Side-chain preferences of a nanobody designed against the exodeoxyribonuclease 7 small subunit

The starting design is a nanobody of 119 residues that lies against the helices and N-terminal loop of the exodeoxyribonuclease 7 small subunit from Acidaminococcaceae. Every structure and binding effect described here is computed, and none is measured. Residues are numbered sequentially along each chain, without an antibody numbering scheme.

Target sequence: MKNIKFEEALALLEENVKKLESGTLPLEESLDVFKEGVELSKVCFTKLNSVKQEVQKIVPQNDGEFVLTSFGVED

Starting nanobody sequence: QVQLVESGGGLVQAGGSLRLSCAASGSLSNILGMGWYRQAPGKQRELVAAIYDGGQTNYADSVKGRFTISRDNAKNTVYLQMNSLKPGDTAVYYCNLILSDGGLLSDYWGQGTQVTVSS

The nanobody's framework residues Tyr37, Arg45, Leu47 and Trp109 meet the target between Asn3 and Glu8. CDR2 faces the target helix bearing Ala11, Glu15 and Lys19, while CDR1 reaches target Glu36. CDR3 spans the target's N-terminus and the helix carrying Glu36, Glu39 and Leu40. All substitutions below are in the nanobody, and each design is built on, and compared with, the best design so far.

The first design combines Ser100Asp and Gly103Arg in CDR3. Ser100 hydrogen-bonds to target Glu36, and Gly103 grazes target Asp32, Lys35, Glu36 and Glu39. The modelled interface deteriorates, and no reliable binding arrangement emerges. Aspartate may repel Glu36, or arginine may lack room.

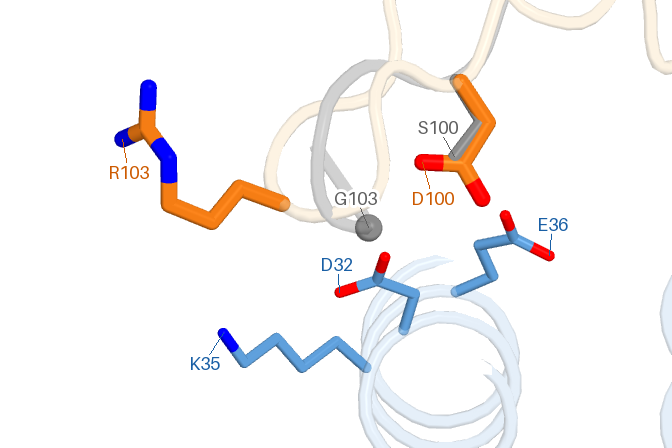
Gly103Arg and Ser100Asp are overlaid on the earlier pose near target Asp32, Lys35 and Glu36, with old side chains gray, new ones orange and target residues blue. The close-ups each come from a single predicted structure, whose polar contacts are dashed; the text counts only contacts that most of the models share.

Gln56His alters a CDR2 residue that only brushes target Ala11 and Glu15. Predicted binding is essentially unchanged, and the substitution is not kept. Histidine makes the same marginal contacts, which probably explains the indifference.

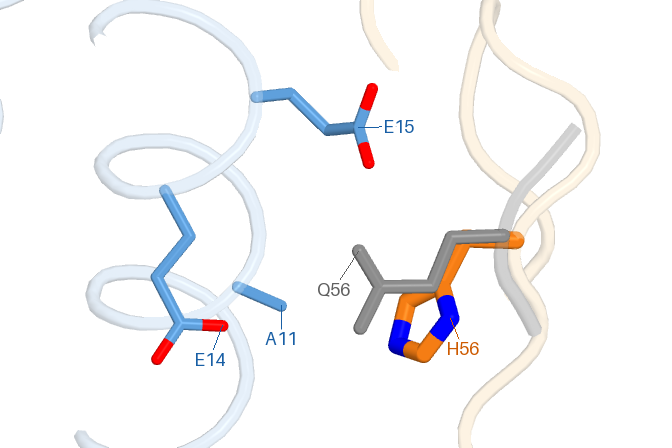
Gln56His is shown with target Ala11, Glu14 and Glu15.

The next design pairs Gly54Ser in CDR2 with Asp107Ser in CDR3. Gly54 lies lightly against target Glu15, while Asp107 hydrogen-bonds to the backbone of target Met1 and packs against Met1 and Ile4. Together they are predicted to diminish binding, leaving the placement uncertain. Serine may hold the target's N-terminus less well than a carboxylate, though the lost glycine could also be responsible.

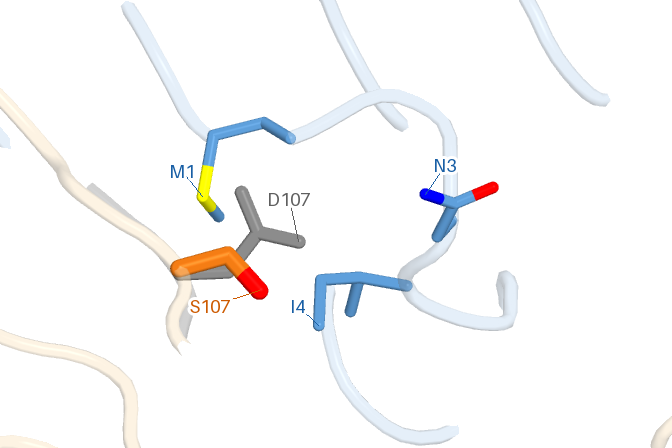
Asp107Ser is overlaid on the earlier pose beside target Met1, Asn3 and Ile4.

Gly103Trp, made alone, puts the largest side chain where glycine skims the target helix around Glu36. The modelled interface deteriorates, with no dependable pose. The loop probably passes too close to the helix for an indole, or needs the backbone freedom of glycine.

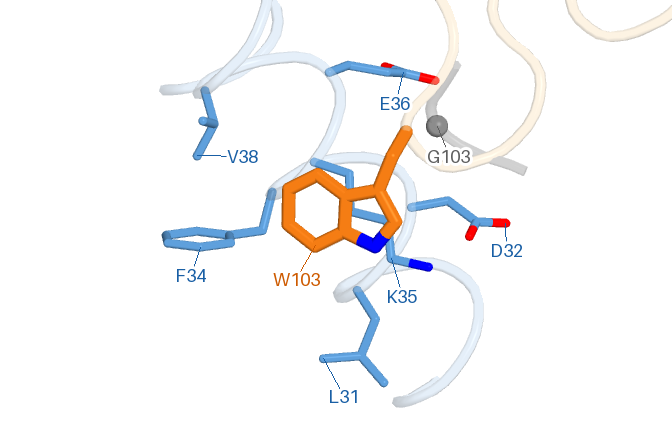
Gly103Trp is overlaid on the earlier pose among target Leu31, Asp32, Phe34, Lys35, Glu36 and Val38.

Gly103Glu and Asp107Thr change that same glycine and the aspartate that holds target Met1. This pair is predicted to diminish binding, and the nanobody is no longer placed with confidence. Glutamate would face an acidic surface, but since arginine and tryptophan designs also lose ground, loss of the glycine is the simpler inference. Threonine's share is unknown.

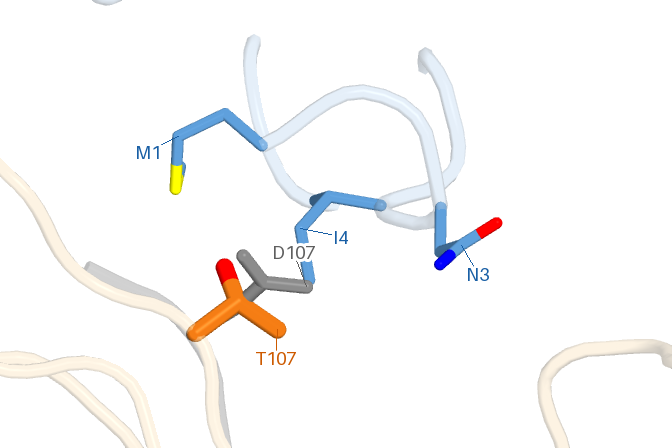
Asp107Thr is overlaid on the earlier pose beside target Met1, Asn3 and Ile4.

Another design carries Gly55Lys, Ile98Phe, Ser100Glu and Asp107Asn. Gly55 in CDR2 has no lasting target contact, Ile98 in CDR3 rests on target Ile4 and Leu12, and Ser100 and Asp107 bond to target Glu36 and Met1, respectively. The modelled interface deteriorates and has no trustworthy geometry. Crowding by phenylalanine and repulsion between Glu100 and target Glu36 are both plausible, but the four effects cannot be separated.

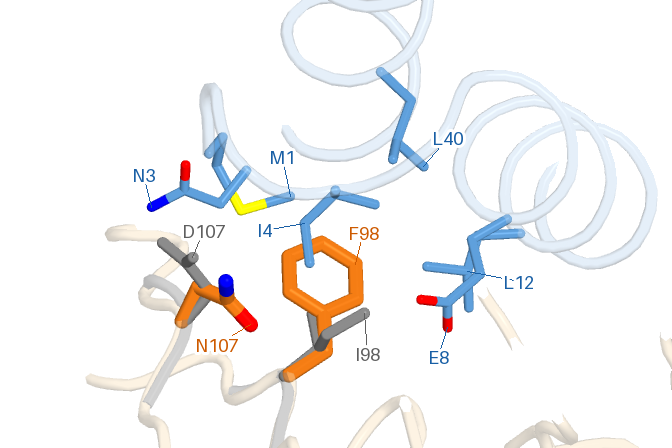
Ile98Phe and Asp107Asn are overlaid on the earlier pose with target Met1, Asn3, Ile4, Glu8, Leu12 and Leu40.

Leu104His replaces a CDR3 residue that makes no persistent contact with the target. It is predicted to boost binding, and this becomes the best design so far. His104 hydrogen-bonds to target Glu39, as does the backbone of neighbouring Leu105. An idle hydrophobic side chain has apparently given way to a donor suited to the nearby carboxylate.

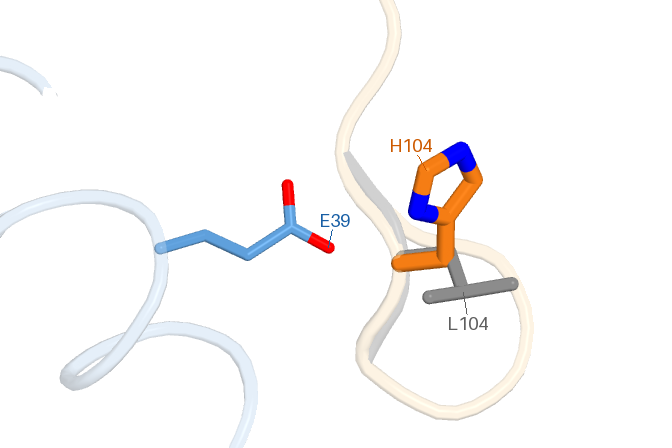
Leu104His is shown with target Glu39.

Leu32Ile in CDR1 accompanies Tyr52Arg in CDR2. Leu32 leans on target Glu36, and Tyr52 covers target Glu8, Ala11 and Leu12. The modelled interface deteriorates sharply, and no credible pose remains. Arginine may sit poorly on the nonpolar Ala11 and Leu12, or the branching of isoleucine may disturb CDR1.

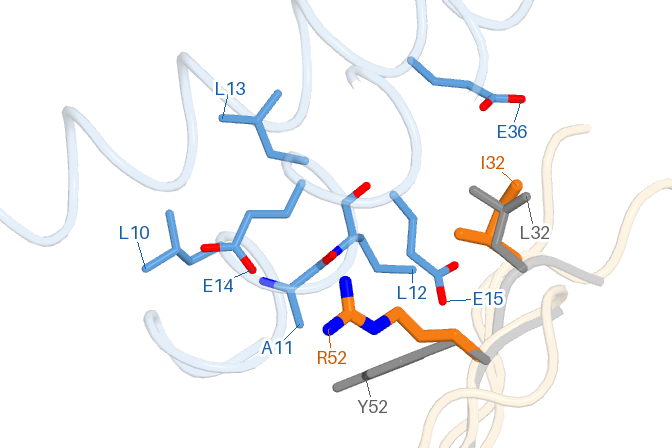
Tyr52Arg and Leu32Ile are overlaid on the earlier pose near target Ala11, Leu12, Glu15 and Glu36.

Gly55Val changes a CDR2 glycine that now just reaches target Glu15. This single substitution is predicted to diminish binding greatly, with no well-defined complex. So faint a contact cannot explain the loss. The turn may require backbone angles that glycine adopts easily and valine resists.

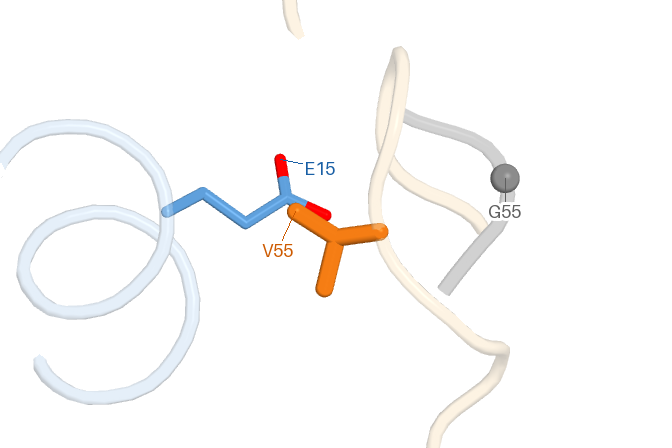
Gly55Val is overlaid on the earlier pose beside target Glu15.

Leu32Lys and Asp107Glu act at separate parts of the site, where leucine contacts target Glu36 and aspartate contacts target Met1 and Ile4. The modelled interface improves, and both are carried forward. Lys32 forms a salt bridge with target Glu36, hydrogen-bonds to Asn16 and packs against Leu12, although it approaches the like-charged Lys19. Glu107 hydrogen-bonds to the backbone of target Met1, Lys2 and Asn3, while Ile98 loses its contact with target Leu12. Charge pairing and the longer reach of glutamate could each account for the gain.

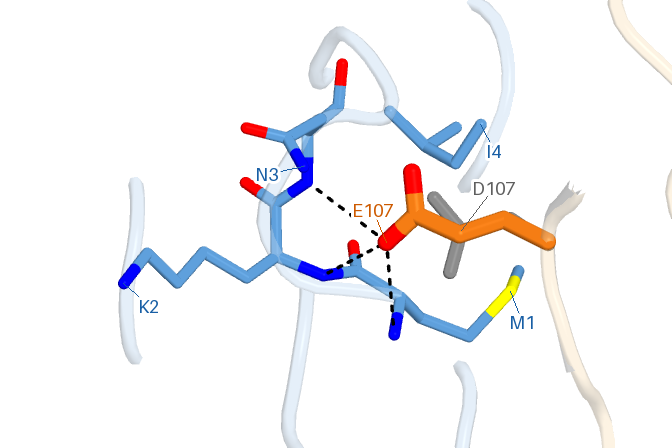
Asp107Glu is shown with target Met1, Lys2, Asn3 and Ile4.

Tyr52Phe and Asp53Thr follow in CDR2. Tyr52 hydrogen-bonds to target Glu8 and packs against Glu8, Ala11 and Leu12, while Asp53 forms a salt bridge with target Lys19 but lies near Glu15. The modelled interface holds about level, and neither is retained. Phenylalanine preserves the packing, and the nanobody's Asn96 takes up a hydrogen bond to Glu8. Threonine removes an attraction and a repulsion together, which may roughly cancel.

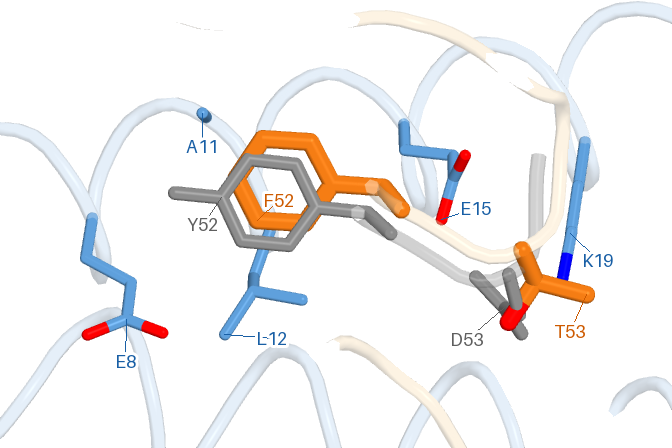
Tyr52Phe and Asp53Thr are shown with target Glu8, Ala11, Leu12, Glu15 and Lys19.

Gly103Ile is combined with Ser106Phe in CDR3. Gly103 now makes a backbone-to-backbone hydrogen bond with target Glu36, and Ser106 has only glancing contact with target Met1. Predicted binding falls steeply, and the pose becomes unreliable. The backbone bond implies an approach too close for isoleucine, in keeping with the other replacements at 103, though phenylalanine may contribute.

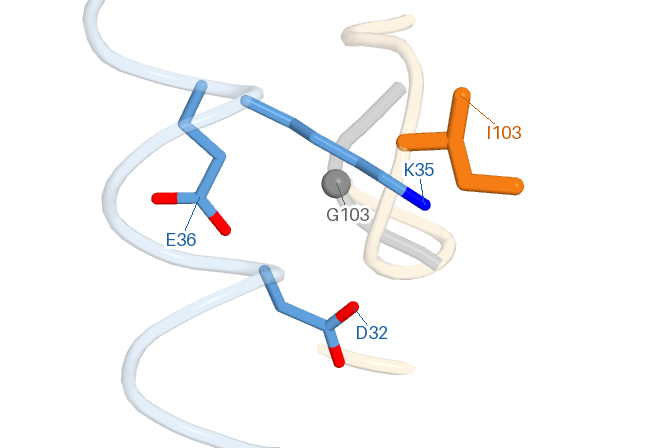
Gly103Ile is overlaid on the earlier pose near target Asp32, Lys35 and Glu36.

The next design joins Ala50Gly, Tyr52Thr and Gln56Arg in CDR2 with Leu99Gln in CDR3. Ala50 grazes target Glu8, Tyr52 retains its contacts with Glu8, Ala11 and Leu12, and Gln56 packs against target Glu15 and bonds to it through its backbone. Leu99 has no regular partner. The set is predicted to boost binding, and all four enter the best design so far.

Thr52 packs against target Ala11 and hydrogen-bonds to Glu15, while Arg56 forms a salt bridge with Glu15 despite lying against Lys18. Asn96 again bonds to target Glu8, Ile98 shifts from target Ile4 to Leu12, and Glu107 loses its bond to target Met1. Gly50 and Gln99 make no sustained contact. Closer engagement of Glu15 is a likely reason for the gain, but no substitution can be credited individually.

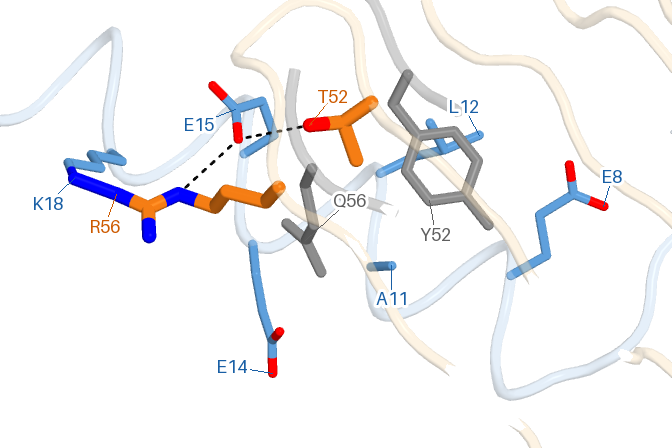
Tyr52Thr and Gln56Arg are shown with target Glu8, Ala11, Leu12, Glu14, Glu15 and Lys18.

Gly54His adds a ring to the CDR2 glycine at the edge of target Glu15. The modelled interface deteriorates. His54 reaches target Lys19, but Thr52 leaves target Ala11, and Arg56 trades its salt bridge with Glu15 for one with Glu14. The added bulk seems to displace the loop.

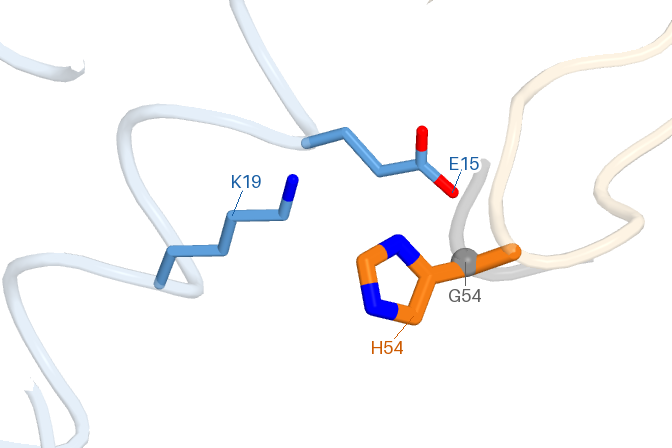
Gly54His is shown with target Glu15 and Lys19.

Gly33Met lengthens a CDR1 residue that scarcely meets target Leu12. It is predicted to diminish binding substantially. Methionine packs against target Glu8 and Leu12, yet the contacts of Leu47 with target Glu7 and Thr52 with Ala11 disappear, as does the salt bridge from Arg56 to Glu15. The side chain probably acts as a wedge, costing its neighbours more than it adds.

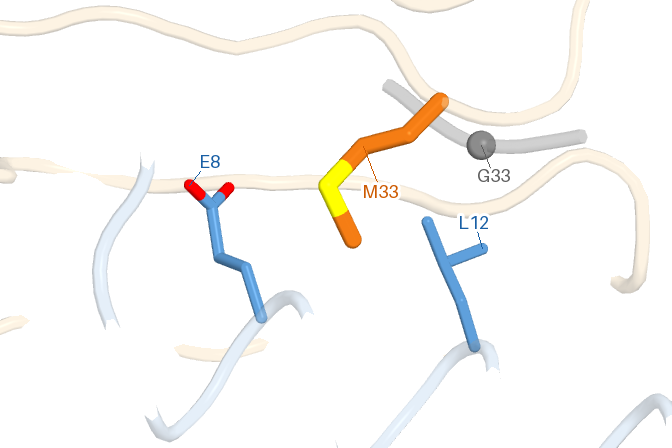
Gly33Met is shown with target Glu8 and Leu12.

Asn96Ala shortens the residue at the base of CDR3 that hydrogen-bonds to target Glu8. Here the modelled interface deteriorates. Alanine makes no steady contact, and small gains elsewhere, such as Ile98 against target Ile4, evidently do not compensate. With Tyr52 gone, Glu8 probably depends on the amide as a partner.

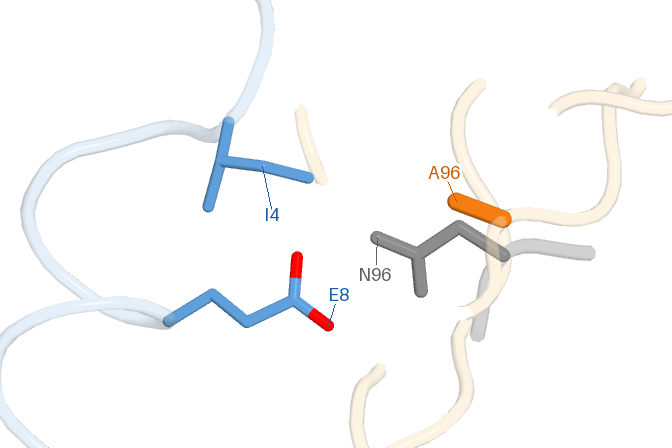
Asn96Ala is shown with target Ile4 and Glu8.

Gly54Asp, Arg56Ser and Asn58Tyr in CDR2 come together with Gly102Leu in CDR3. Arg56 pairs with target Glu15, while the others make light contacts: Gly54 with target Glu15, Asn58 with Glu7 and Ala11, and Gly102 with Asp32 and Lys35. The combination is predicted to diminish binding severely, and its placement is unresolved. Removing a positive charge and adding a negative one beside Glu15 may be responsible, as may the loss of two glycines.

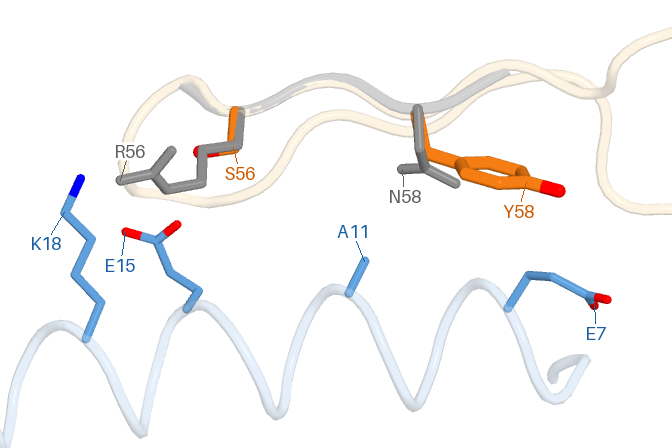
Arg56Ser and Asn58Tyr are overlaid on the earlier pose with target Glu7, Ala11, Glu15 and Lys18.

Asp101Arg reverses the charge of a CDR3 residue with no consistent target contact. Predicted binding stays much the same, and the substitution is not adopted. Arg56 gains a salt bridge with target Glu14, but Arg101 itself finds no partner, suggesting that positive charge offers little unless it reaches a carboxylate.

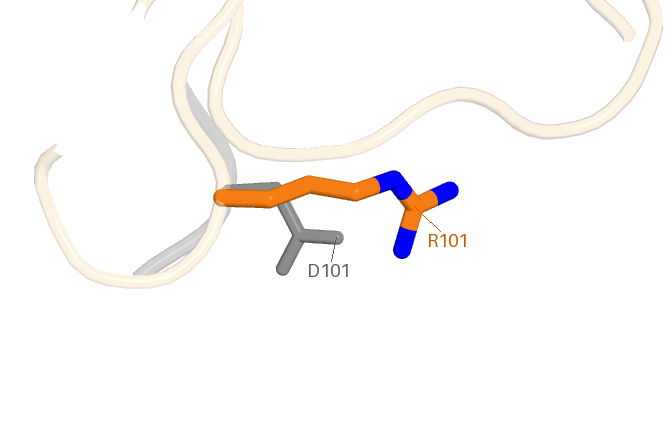
Asp101Arg is shown with no target residue close enough to be drawn.

The best design overall therefore carries Leu32Lys, Ala50Gly, Tyr52Thr, Gln56Arg, Leu99Gln, Leu104His and Asp107Glu. Its interface is modelled with confidence, and its predicted binding is far better than that of the starting design.

Final nanobody sequence: QVQLVESGGGLVQAGGSLRLSCAASGSLSNIKGMGWYRQAPGKQRELVAGITDGGRTNYADSVKGRFTISRDNAKNTVYLQMNSLKPGDTAVYYCNLIQSDGGHLSEYWGQGTQVTVSS

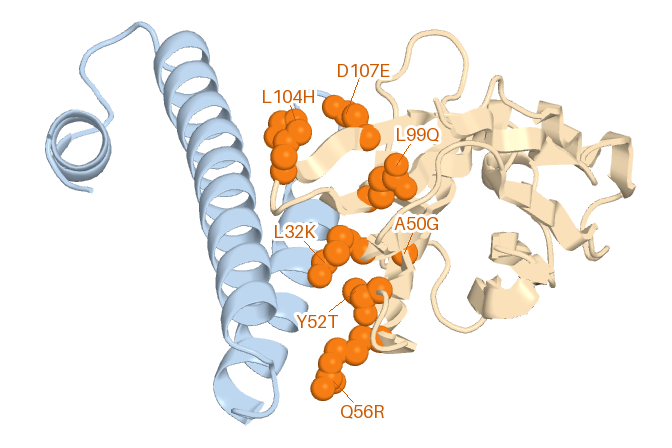
The final complex shows the target in pale blue, the nanobody in pale orange and the side chains that differ from the start as orange spheres.

The predictions favor a binder that meets this target's glutamates with well-placed donors and positive charges. Tyr37 and Asn96 serve target Glu8, Thr52 and Arg56 serve Glu15, Lys32 and Ser100 serve Glu36, and His104 serves Glu39. Of these, only His104 and Asn96 are supported by single substitutions that shift the outcome. The target's N-terminal backbone is held by Glu107, Tyr37 and Arg45, while the nonpolar Leu47, Ile98, Leu105 and Trp109 provide packing, the last three against target Met1, Ile4, Leu12 and Leu40.

The predictions also favor keeping glycine at nanobody positions 33, 54, 55 and 103, where every design with a replacement fares worse. With less certainty, since the evidence comes from combined substitutions, they argue against an acid at 100 and against giving up the carboxylate at 107. Added bulk where the loops already run close to the target's helices is best avoided.